Scientist: The target is a bacterial transposase IS200-like domain-containing protein: MRESWPHAPPHYFTPHGTCIITAATLHRAPLFGSGAKLDLLRDTTFELARNYALTLQAWAFFSNHYHLVVSFENTAKAHRDLVRHLHRELAIRLNRIDDTPGRRVMYEFWDTRLTFEKSWLARLNYVHQNAVKHGSVRVANQYAWCSAAWFESNARSGFVKSVYSFKTDRIKVPDDFRAGRDNSPGSKKRCEDASQS

The starting minibinder is: RRFSEMDDEDFERFDREYARYRRRMRARGYDDEDAIFREFQREFFRRVIPEYAEADDEDGYGEDMYRYNDDDDDDDDPEIVYRPRRR

Predicted structure:
Amino acid sequence: MRESWPHAPPHYFTPHGTCIITAATLHRAPLFGSGAKLDLLRDTTFELARNYALTLQAWAFFSNHYHLVVSFENTAKAHRDLVRHLHRELAIRLNRIDDTPGRRVMYEFWDTRLTFEKSWLARLNYVHQNAVKHGSVRVANQYAWCSAAWFESNARSGFVKSVYSFKTDRIKVPDDFRAGRDNSPGSKKRCEDASQS
Amino acid sequence: RRFSEMDDEDFERFDREYARYRRRMRARGYDDEDAIFREFQREFFRRVIPEYAEADDEDGYGEDMYRYNDDDDDDDDPEIVYRPRRR
């Protein structure tokens, strides 16, 4: 497992070159359900972002979805090409580990261009705090597969606190993928519709 | 003028002034850290980036939502989810 911690946090906003990206596994299946698989998701993402010259400003990786805030130099399809390449590579690597050739891993993604400062700052906070929203940790910097600890260590304290002051509960981001509550939009099931307890 | 235009000196000043303000409020018996910070932040931004502080924070922070499929479906439908009326 390769380590790619050297991503420095950028602290600037370019309204024509900053997006939030959300993607989820098919059927919200918790396919990245171990630390090693979450490392795979994170490290593959870092590798490809670097290859596409995209800058990550925030990230959160979970067993069945992820969120990214990315900056790019061009408005071309570079971030879309990143996502498609990432999803192919994740399927190859994860299916090899699980011995499930041909399994579809990722399903689709959403992309929102961030055009003004409060939308950008709120989405940064949303992504940094997403593990708290999902109940994975009580404090965001305790979740190893998100950017909160990195952000807090590498940005000015006032910037961090300002970002963290934004409300995150009304932001329009697809995010109802959580375990214990299956919220697939197409055929909504109540939580624990699984055939087991 | 804009939050993203604050430079290192602005944030150094922010951090220094907040530390002094926080100590003062703590000495007066205030212990709600979030409330102390939000009050300071609001006052600081009124002075440094008043347009940001003056704007009502509407819940939701609406943006154009572009939806993309990983399929080769080309160039249609990516921005169907949400479209701003005021262009």
């Amino acid at each position: 497992m390769r380590e790619s911690w050297p991503h420095a946090p950028p602290h600037y906003f370019t309204p024509h070159g900053t997006c939030i990206i959300t993607a989820a596994t098919l059927h919200r299946a918790p396919l990245f359900g171990s630390g090693a698989k979450l490392d795979l998701l994170r490290d593959t993402t870092f590798e490809l972002a670097r290859n596409y010259a995209l800058t990550l400003q925030a990230w959160a990786f979970f067993s069945n979805h992820y969120h990214l805030v990315v900056s790019f130099e061009n408005t071309a399809k570079a971030h879309r090409d990143l996502v498609r390449h990432l999803h192919r590579e994740l399927a190859i690597r994860l299916n090899r580990i699980d011995d499930t050739p041909g399994r579809r891993v990722m399903y689709e993604f959403w992309d929102t261009r961030l055009t003004f400062e409060k939308s950008w700052l709120a989405r940064l906070n949303y992504v940094h705090q997403n593990a708290v929203k999902h109940g994975s940790v009580r404090v965001a910097n305790q979740y190893a597969w998100c950017s909160a600890a990195w952000f807090e260590s590498n940005a000015r304290s006032g910037f961090v606190k300002s970002v963290y002051s934004f409300k995150t509960d009304r932001i329009k981001v697809p995010d109802d993928f959580r375990a214990g509550r299956d919220n697939s939009p197409g055929s909504k099931k109540r939580c624990e519709d699984a055939s087991q307890s | 003028r804009r939050f993203s235009e604050m430079d290192d000196e602005d944030f150094e000043r922010f951090d220094r002034e907040y530390a002094r303000y926080r100590r003062r409020m703590r000495a007066r018996g205030y212990d709600d850290e979030d409330a102390i910070f939000r009050e300071f932040q609001r006052e600081f931004f009124r002075r440094v980036i008043p347009e940001y502080a003056e704007a009502d924070d509407e819940d939701g922070y609406g943006e154009d939502m572009y939806r993309y499929n990983d399929d080769d479906d080309d160039d249609d439908d990516p921005e169907i989810v949400y479209r701003p009326r005021r262009r």

Colleague: All structures and binding changes here are computed, not measured.

Scientist: The first design changes binder glutamine 41 to lysine and glutamate 63 to arginine. Helical Gln41 hydrogen-bonds to target Ser162 and Ser165, loop residue Glu63 to Thr115 and Ser119. Does this compromise binding?

Colleague: Yes, severely, in the prediction. No reliable pose emerges. Positive side chains may suit these hydroxyl-rich sites poorly, though either edit could be responsible.

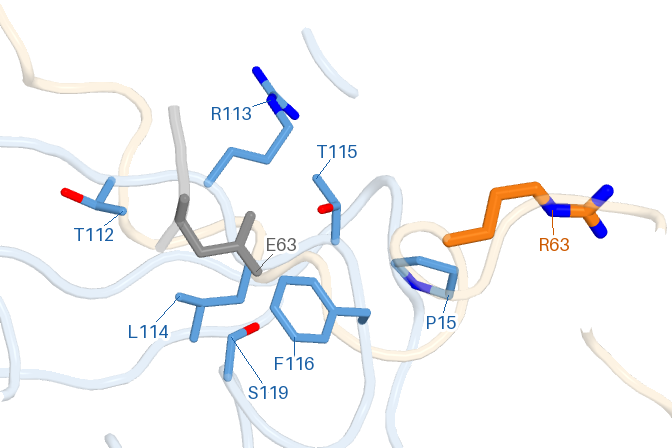
Glutamate 63 to arginine, overlaid on the earlier pose near Thr115 and Ser119, with the old side chain gray, the new orange and target residues blue. Throughout, dashed lines are the polar contacts of just the one model drawn; only those that persist from model to model count as bonds in the text.

Scientist: Next, glutamate 12 to aspartate and glycine 62 to glutamine. Helical Glu12 salt-bridges target Arg156, while Gly62, in a loop, grazes Phe116. Up, down or flat?

Colleague: Predicted up, making this the current lead. Asp12 keeps the bridge, and Gln62 hydrogen-bonds to target Arg170's backbone, possibly securing the loop.

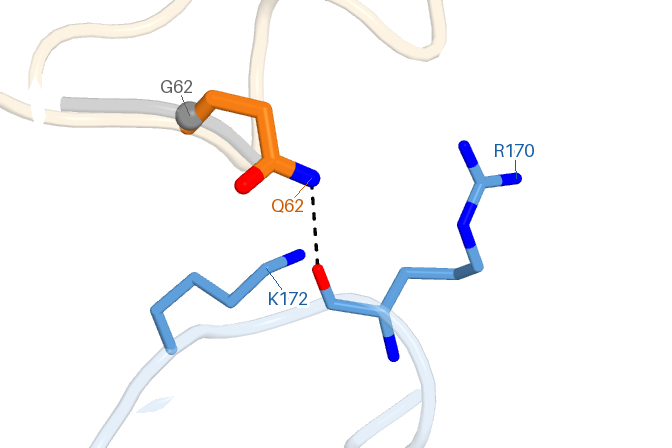
Glycine 62 to glutamine, near target Arg170 and Lys172.

Scientist: Asparagine 69 to phenylalanine and tyrosine 82 to asparagine? These strand residues touch target Tyr107 and Glu108, and Lys172, respectively. Is it at least as good as the current lead?

Colleague: No, predicted binding falls short. The pose shifts, Phe69 meets target Ser119, Ala122 and Ile171, and Asn82 loses contact. The new ring may favor a poorer placement.

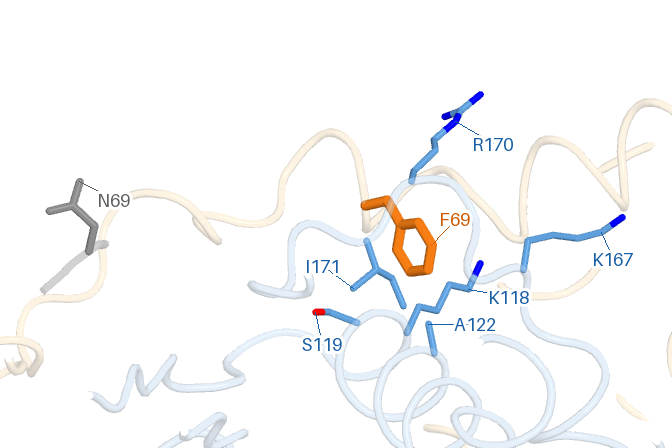
Asparagine 69 to phenylalanine, overlaid on the new pose near target Ser119, Ala122 and Ile171.

Scientist: Take phenylalanine 11 to valine and tyrosine 82 to phenylalanine. Helical Phe11 rests against target His11, Arg156, Gly158 and Phe159, Tyr82 against Lys172. Does binding suffer?

Colleague: Yes, the predicted loss is large and the pose moves. Phe82 retains its contact, but Val11 seems too small to reach the target.

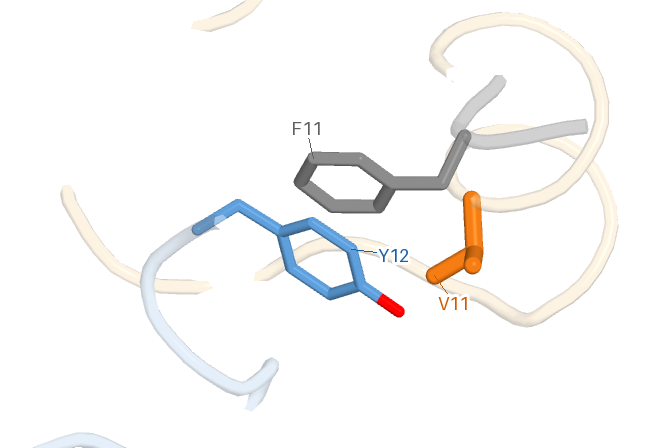
Phenylalanine 11 to valine, overlaid on the new pose near target Tyr12.

Scientist: Now phenylalanine 11 to tryptophan, at that same patch, and aspartate 70 to tyrosine. Loop residue Asp70 pairs backbones with target Tyr107. Which way does binding go?

Colleague: Sharply up in the prediction, so this becomes the current lead. Trp11 keeps the same partners. Tyr70 keeps the pairing, hydrogen-bonds to target His87 and touches Met106. Either larger side chain could bury more surface.

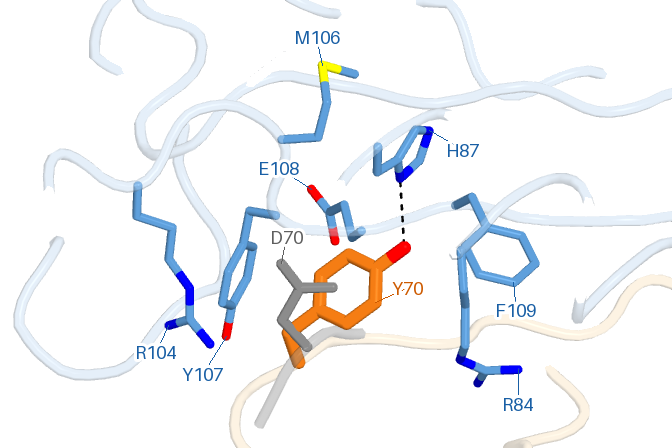
Aspartate 70 to tyrosine, near target His87, Met106 and Tyr107.

Scientist: Aspartate 8 to leucine and phenylalanine 45 to lysine, both in helices? Asp8 bonds to target His11 and Arg156, while Phe45 brushes Ser162. Does this clear the bar?

Colleague: No, it is predicted to bind less well. Leu8 touches the same residues without the hydrogen bond or salt bridge, and Lys45 makes no lasting contact. Losing the charge pair may matter.

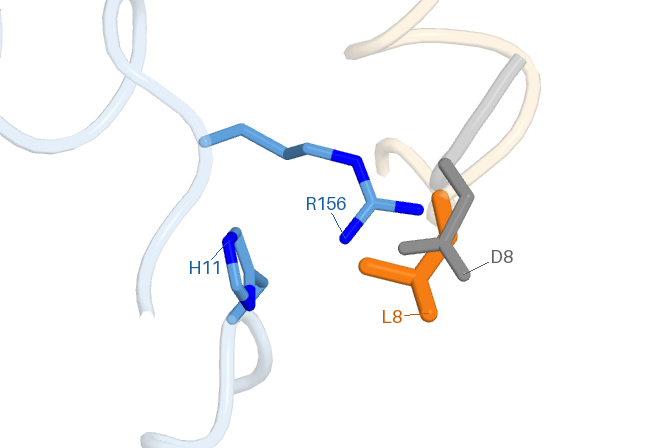
Aspartate 8 to leucine, beside target His11 and Arg156.

Scientist: Try aspartate 56 to asparagine and glycine 60 to alanine. Asp56, in a loop, has no steady partner. Helical Gly60 pairs backbones with target Ser119. Is binding compromised?

Colleague: No, it matches the current lead in the prediction. Ala60 keeps the pairing and touches target Lys118, so a methyl apparently fits. Asn56 stays unengaged.

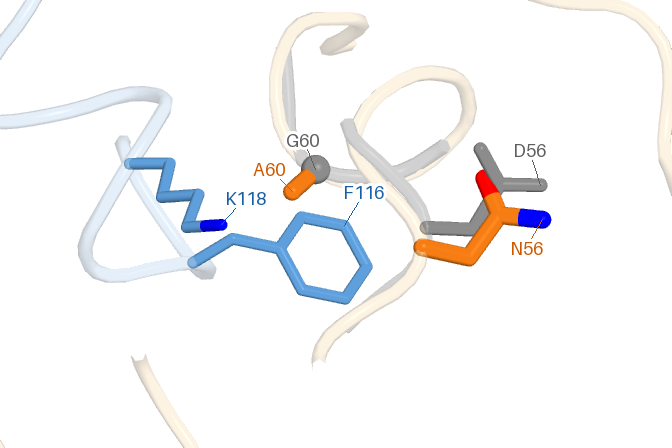
Glycine 60 to alanine and aspartate 56 to asparagine, near target Phe116 and Lys118.

Scientist: What about glycine 60 to alanine with glutamate 63 to aspartate? Glu63 lies along target Thr112 to Phe116 and bonds to Ser119. Up, down or flat?

Colleague: Predicted flat. Ala60 behaves as before, and Asp63 still hydrogen-bonds to target Thr115 and Ser119, suggesting either acid serves.

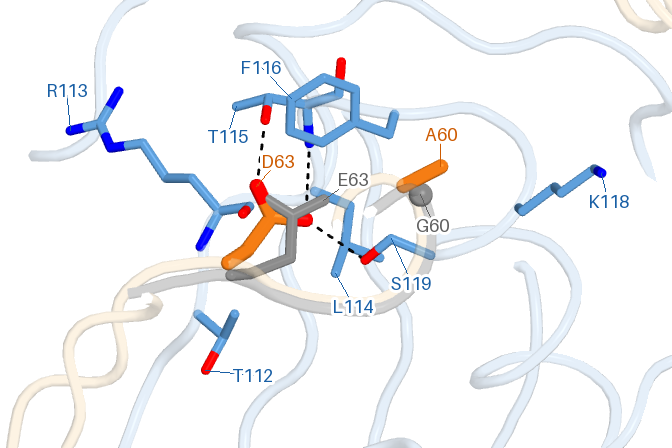
Glutamate 63 to aspartate and glycine 60 to alanine, near target Thr115, Lys118 and Ser119.

Scientist: Arginine 38 to phenylalanine and phenylalanine 45 to serine share a helix. Arg38 has no steady partner, and Phe45 only skims target Ser162. Does this equal the current lead?

Colleague: No, predicted binding falls far short. Neither replacement engages the target, and binder Arg2 loses its bridge to target Glu117. Direct contacts explain little, but Phe45 might support the binder's fold.

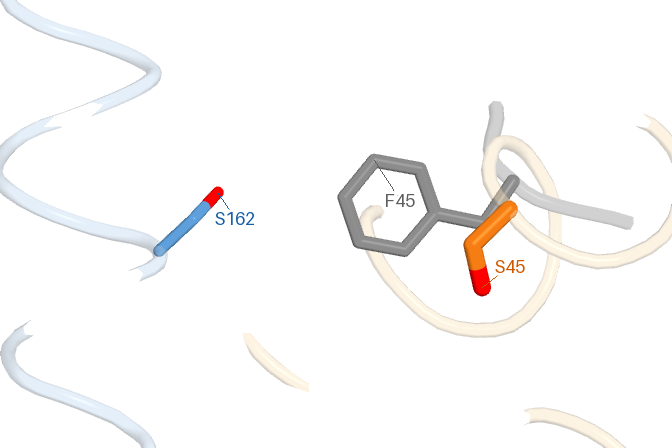
Phenylalanine 45 to serine, near target Ser162.

Scientist: Then arginine 38 to asparagine and alanine 55 to glutamate. Arg38 is unengaged, and Ala55's loop backbone bonds to target Lys118. Does binding suffer?

Colleague: No, it is a predicted improvement and becomes the current lead. Asn38 grazes target Ser165. Glu55 keeps the bond and lies against Lys118, perhaps outweighing repulsion from nearby Glu117.

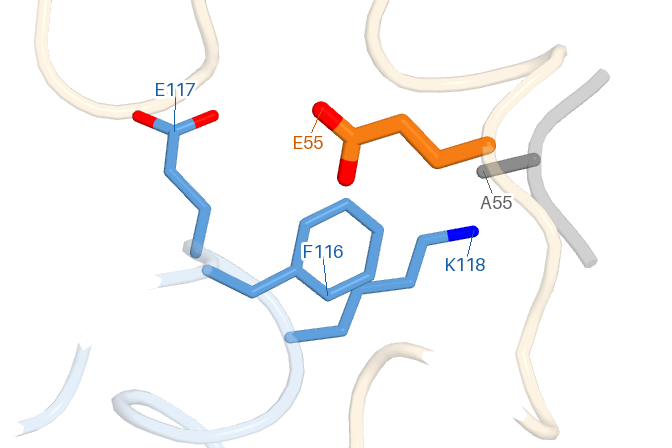
Alanine 55 to glutamate, beside target Glu117 and Lys118.

Scientist: Phenylalanine 14 to tryptophan and tyrosine 68 to leucine? Helical Phe14 covers target Gly158. Strand residue Tyr68 touches Arg80 and Phe109 and hydrogen-bonds to Asp111. Which direction?

Colleague: Steeply down, as predicted. Leu68 loses Asp111, while Trp14 also reaches target Lys161 and binder Gln41 loses its bond to Ser165. The bigger ring may disturb helix packing.

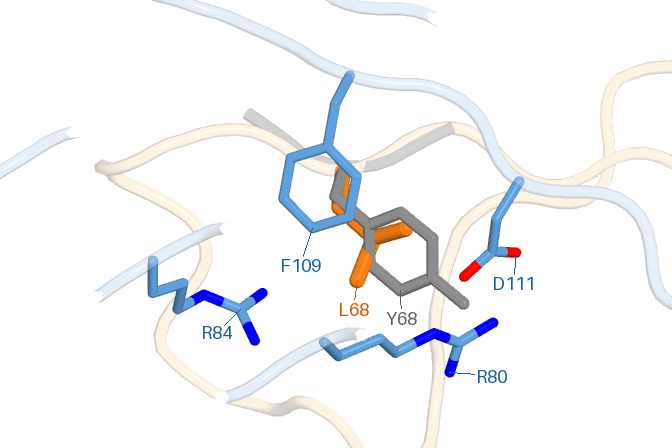
Tyrosine 68 to leucine, near target Arg80, Phe109 and Asp111.

Scientist: Consider aspartate 59 to alanine, in a helix, and aspartate 73 to glutamate, in a loop. Neither has a steady partner. Does this clear the bar?

Colleague: Yes, it is a predicted match. Ala59 merely brushes target Phe116 and Glu73 stays free, so both seem peripheral.

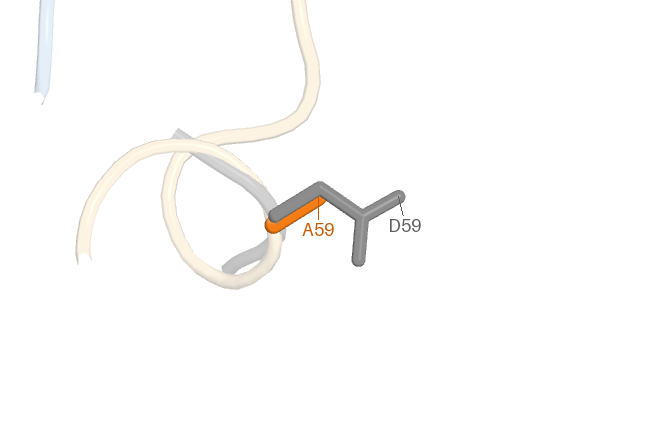
Aspartate 59 to alanine, with no target residue close enough to draw.

Scientist: Now tyrosine 18 to glutamate and tyrosine 70 to lysine. Helical Tyr18 leans on target Lys161, and Tyr70 spans Arg84, His87, Met106, Tyr107 and Phe109. Is binding compromised?

Colleague: No, predicted binding holds level. Lys70 keeps only faint contact with target Tyr107, but Glu18 salt-bridges Lys161, which may compensate.

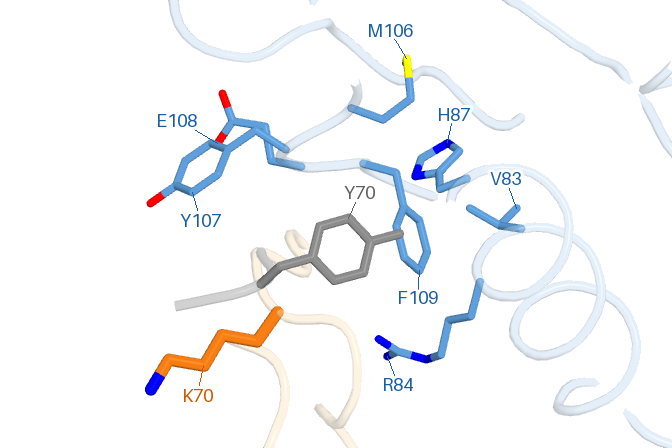
Tyrosine 70 to lysine, near target His87, Met106 and Tyr107.

Scientist: Glutamine 41 to tryptophan and aspartate 71 to alanine? Gln41 bonds to target Ser162 and Ser165, loop residue Asp71 to Arg104 and Tyr107. Up, down or flat?

Colleague: Predicted down. Trp41 keeps target Ser162 and gains Phe166 but loses Ser165, while Ala71 forfeits its salt bridge and hydrogen bond. Extra packing apparently cannot replace these.

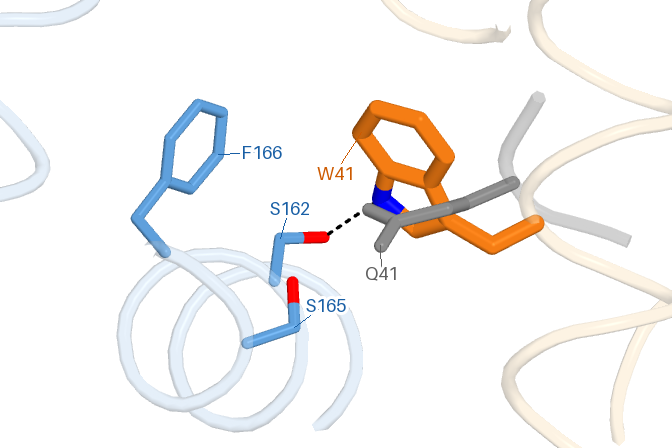
Glutamine 41 to tryptophan, near target Ser162, Ser165 and Phe166.

Scientist: Take tyrosine 68 to isoleucine and asparagine 69 to aspartate. Tyr68 contacts target Arg80, Phe109 and Asp111, and Asn69 touches Tyr107 and Glu108. Does it equal the current lead?

Colleague: Yes, the prediction is a match. Ile68 keeps its backbone pairing with target Phe109 but loses Asp111, and Asp69 disengages. So losing the Asp111 bond probably doesn't by itself explain the Leu68 design's drop.

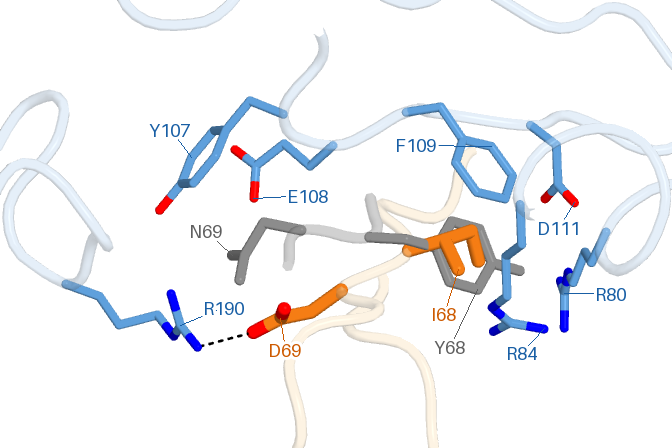
Tyrosine 68 to isoleucine and asparagine 69 to aspartate, near target Tyr107, Phe109 and Asp111.

Scientist: Which design is best overall?

Colleague: The current lead, carrying Trp11, Asp12, Asn38, Glu55, Gln62 and Tyr70, is predicted to bind far better than the start: RRFSEMDDEDWDRFDREYARYRRRMRARGYDDEDAIFNEFQREFFRRVIPEYAEEDDEDGYQEDMYRYNYDDDDDDDPEIVYRPRRR

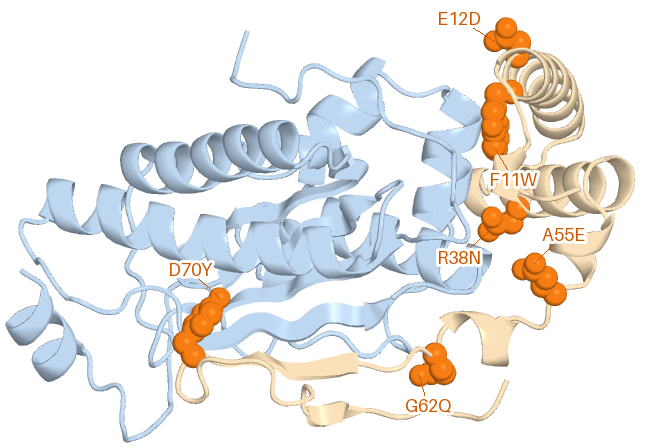
The final complex, with the target pale blue, the binder pale orange and changed side chains as orange spheres.

Scientist: What does this target want from a binder?

Colleague: Edits came in pairs, so individual credit is uncertain. The predictions favor a large aromatic at binder position 11 against target Arg156, Gly158 and Phe159, with acids at 8 and 12 facing Arg156. They favor Gln41 at the target's serines, an acid at 63 for Thr115 and Ser119, and Asp71 near Arg104. Binder Glu55 and Gln62 appear helpful, and backbone pairing along target Tyr107 to Asp111 persists, with some side-chain freedom at binder 68 and 70.

They argue against shrinking binder residue 11, replacing Phe45 with a polar residue, putting positive charges at 41 and 63 together, and adding bulk at 14, 41 or 69.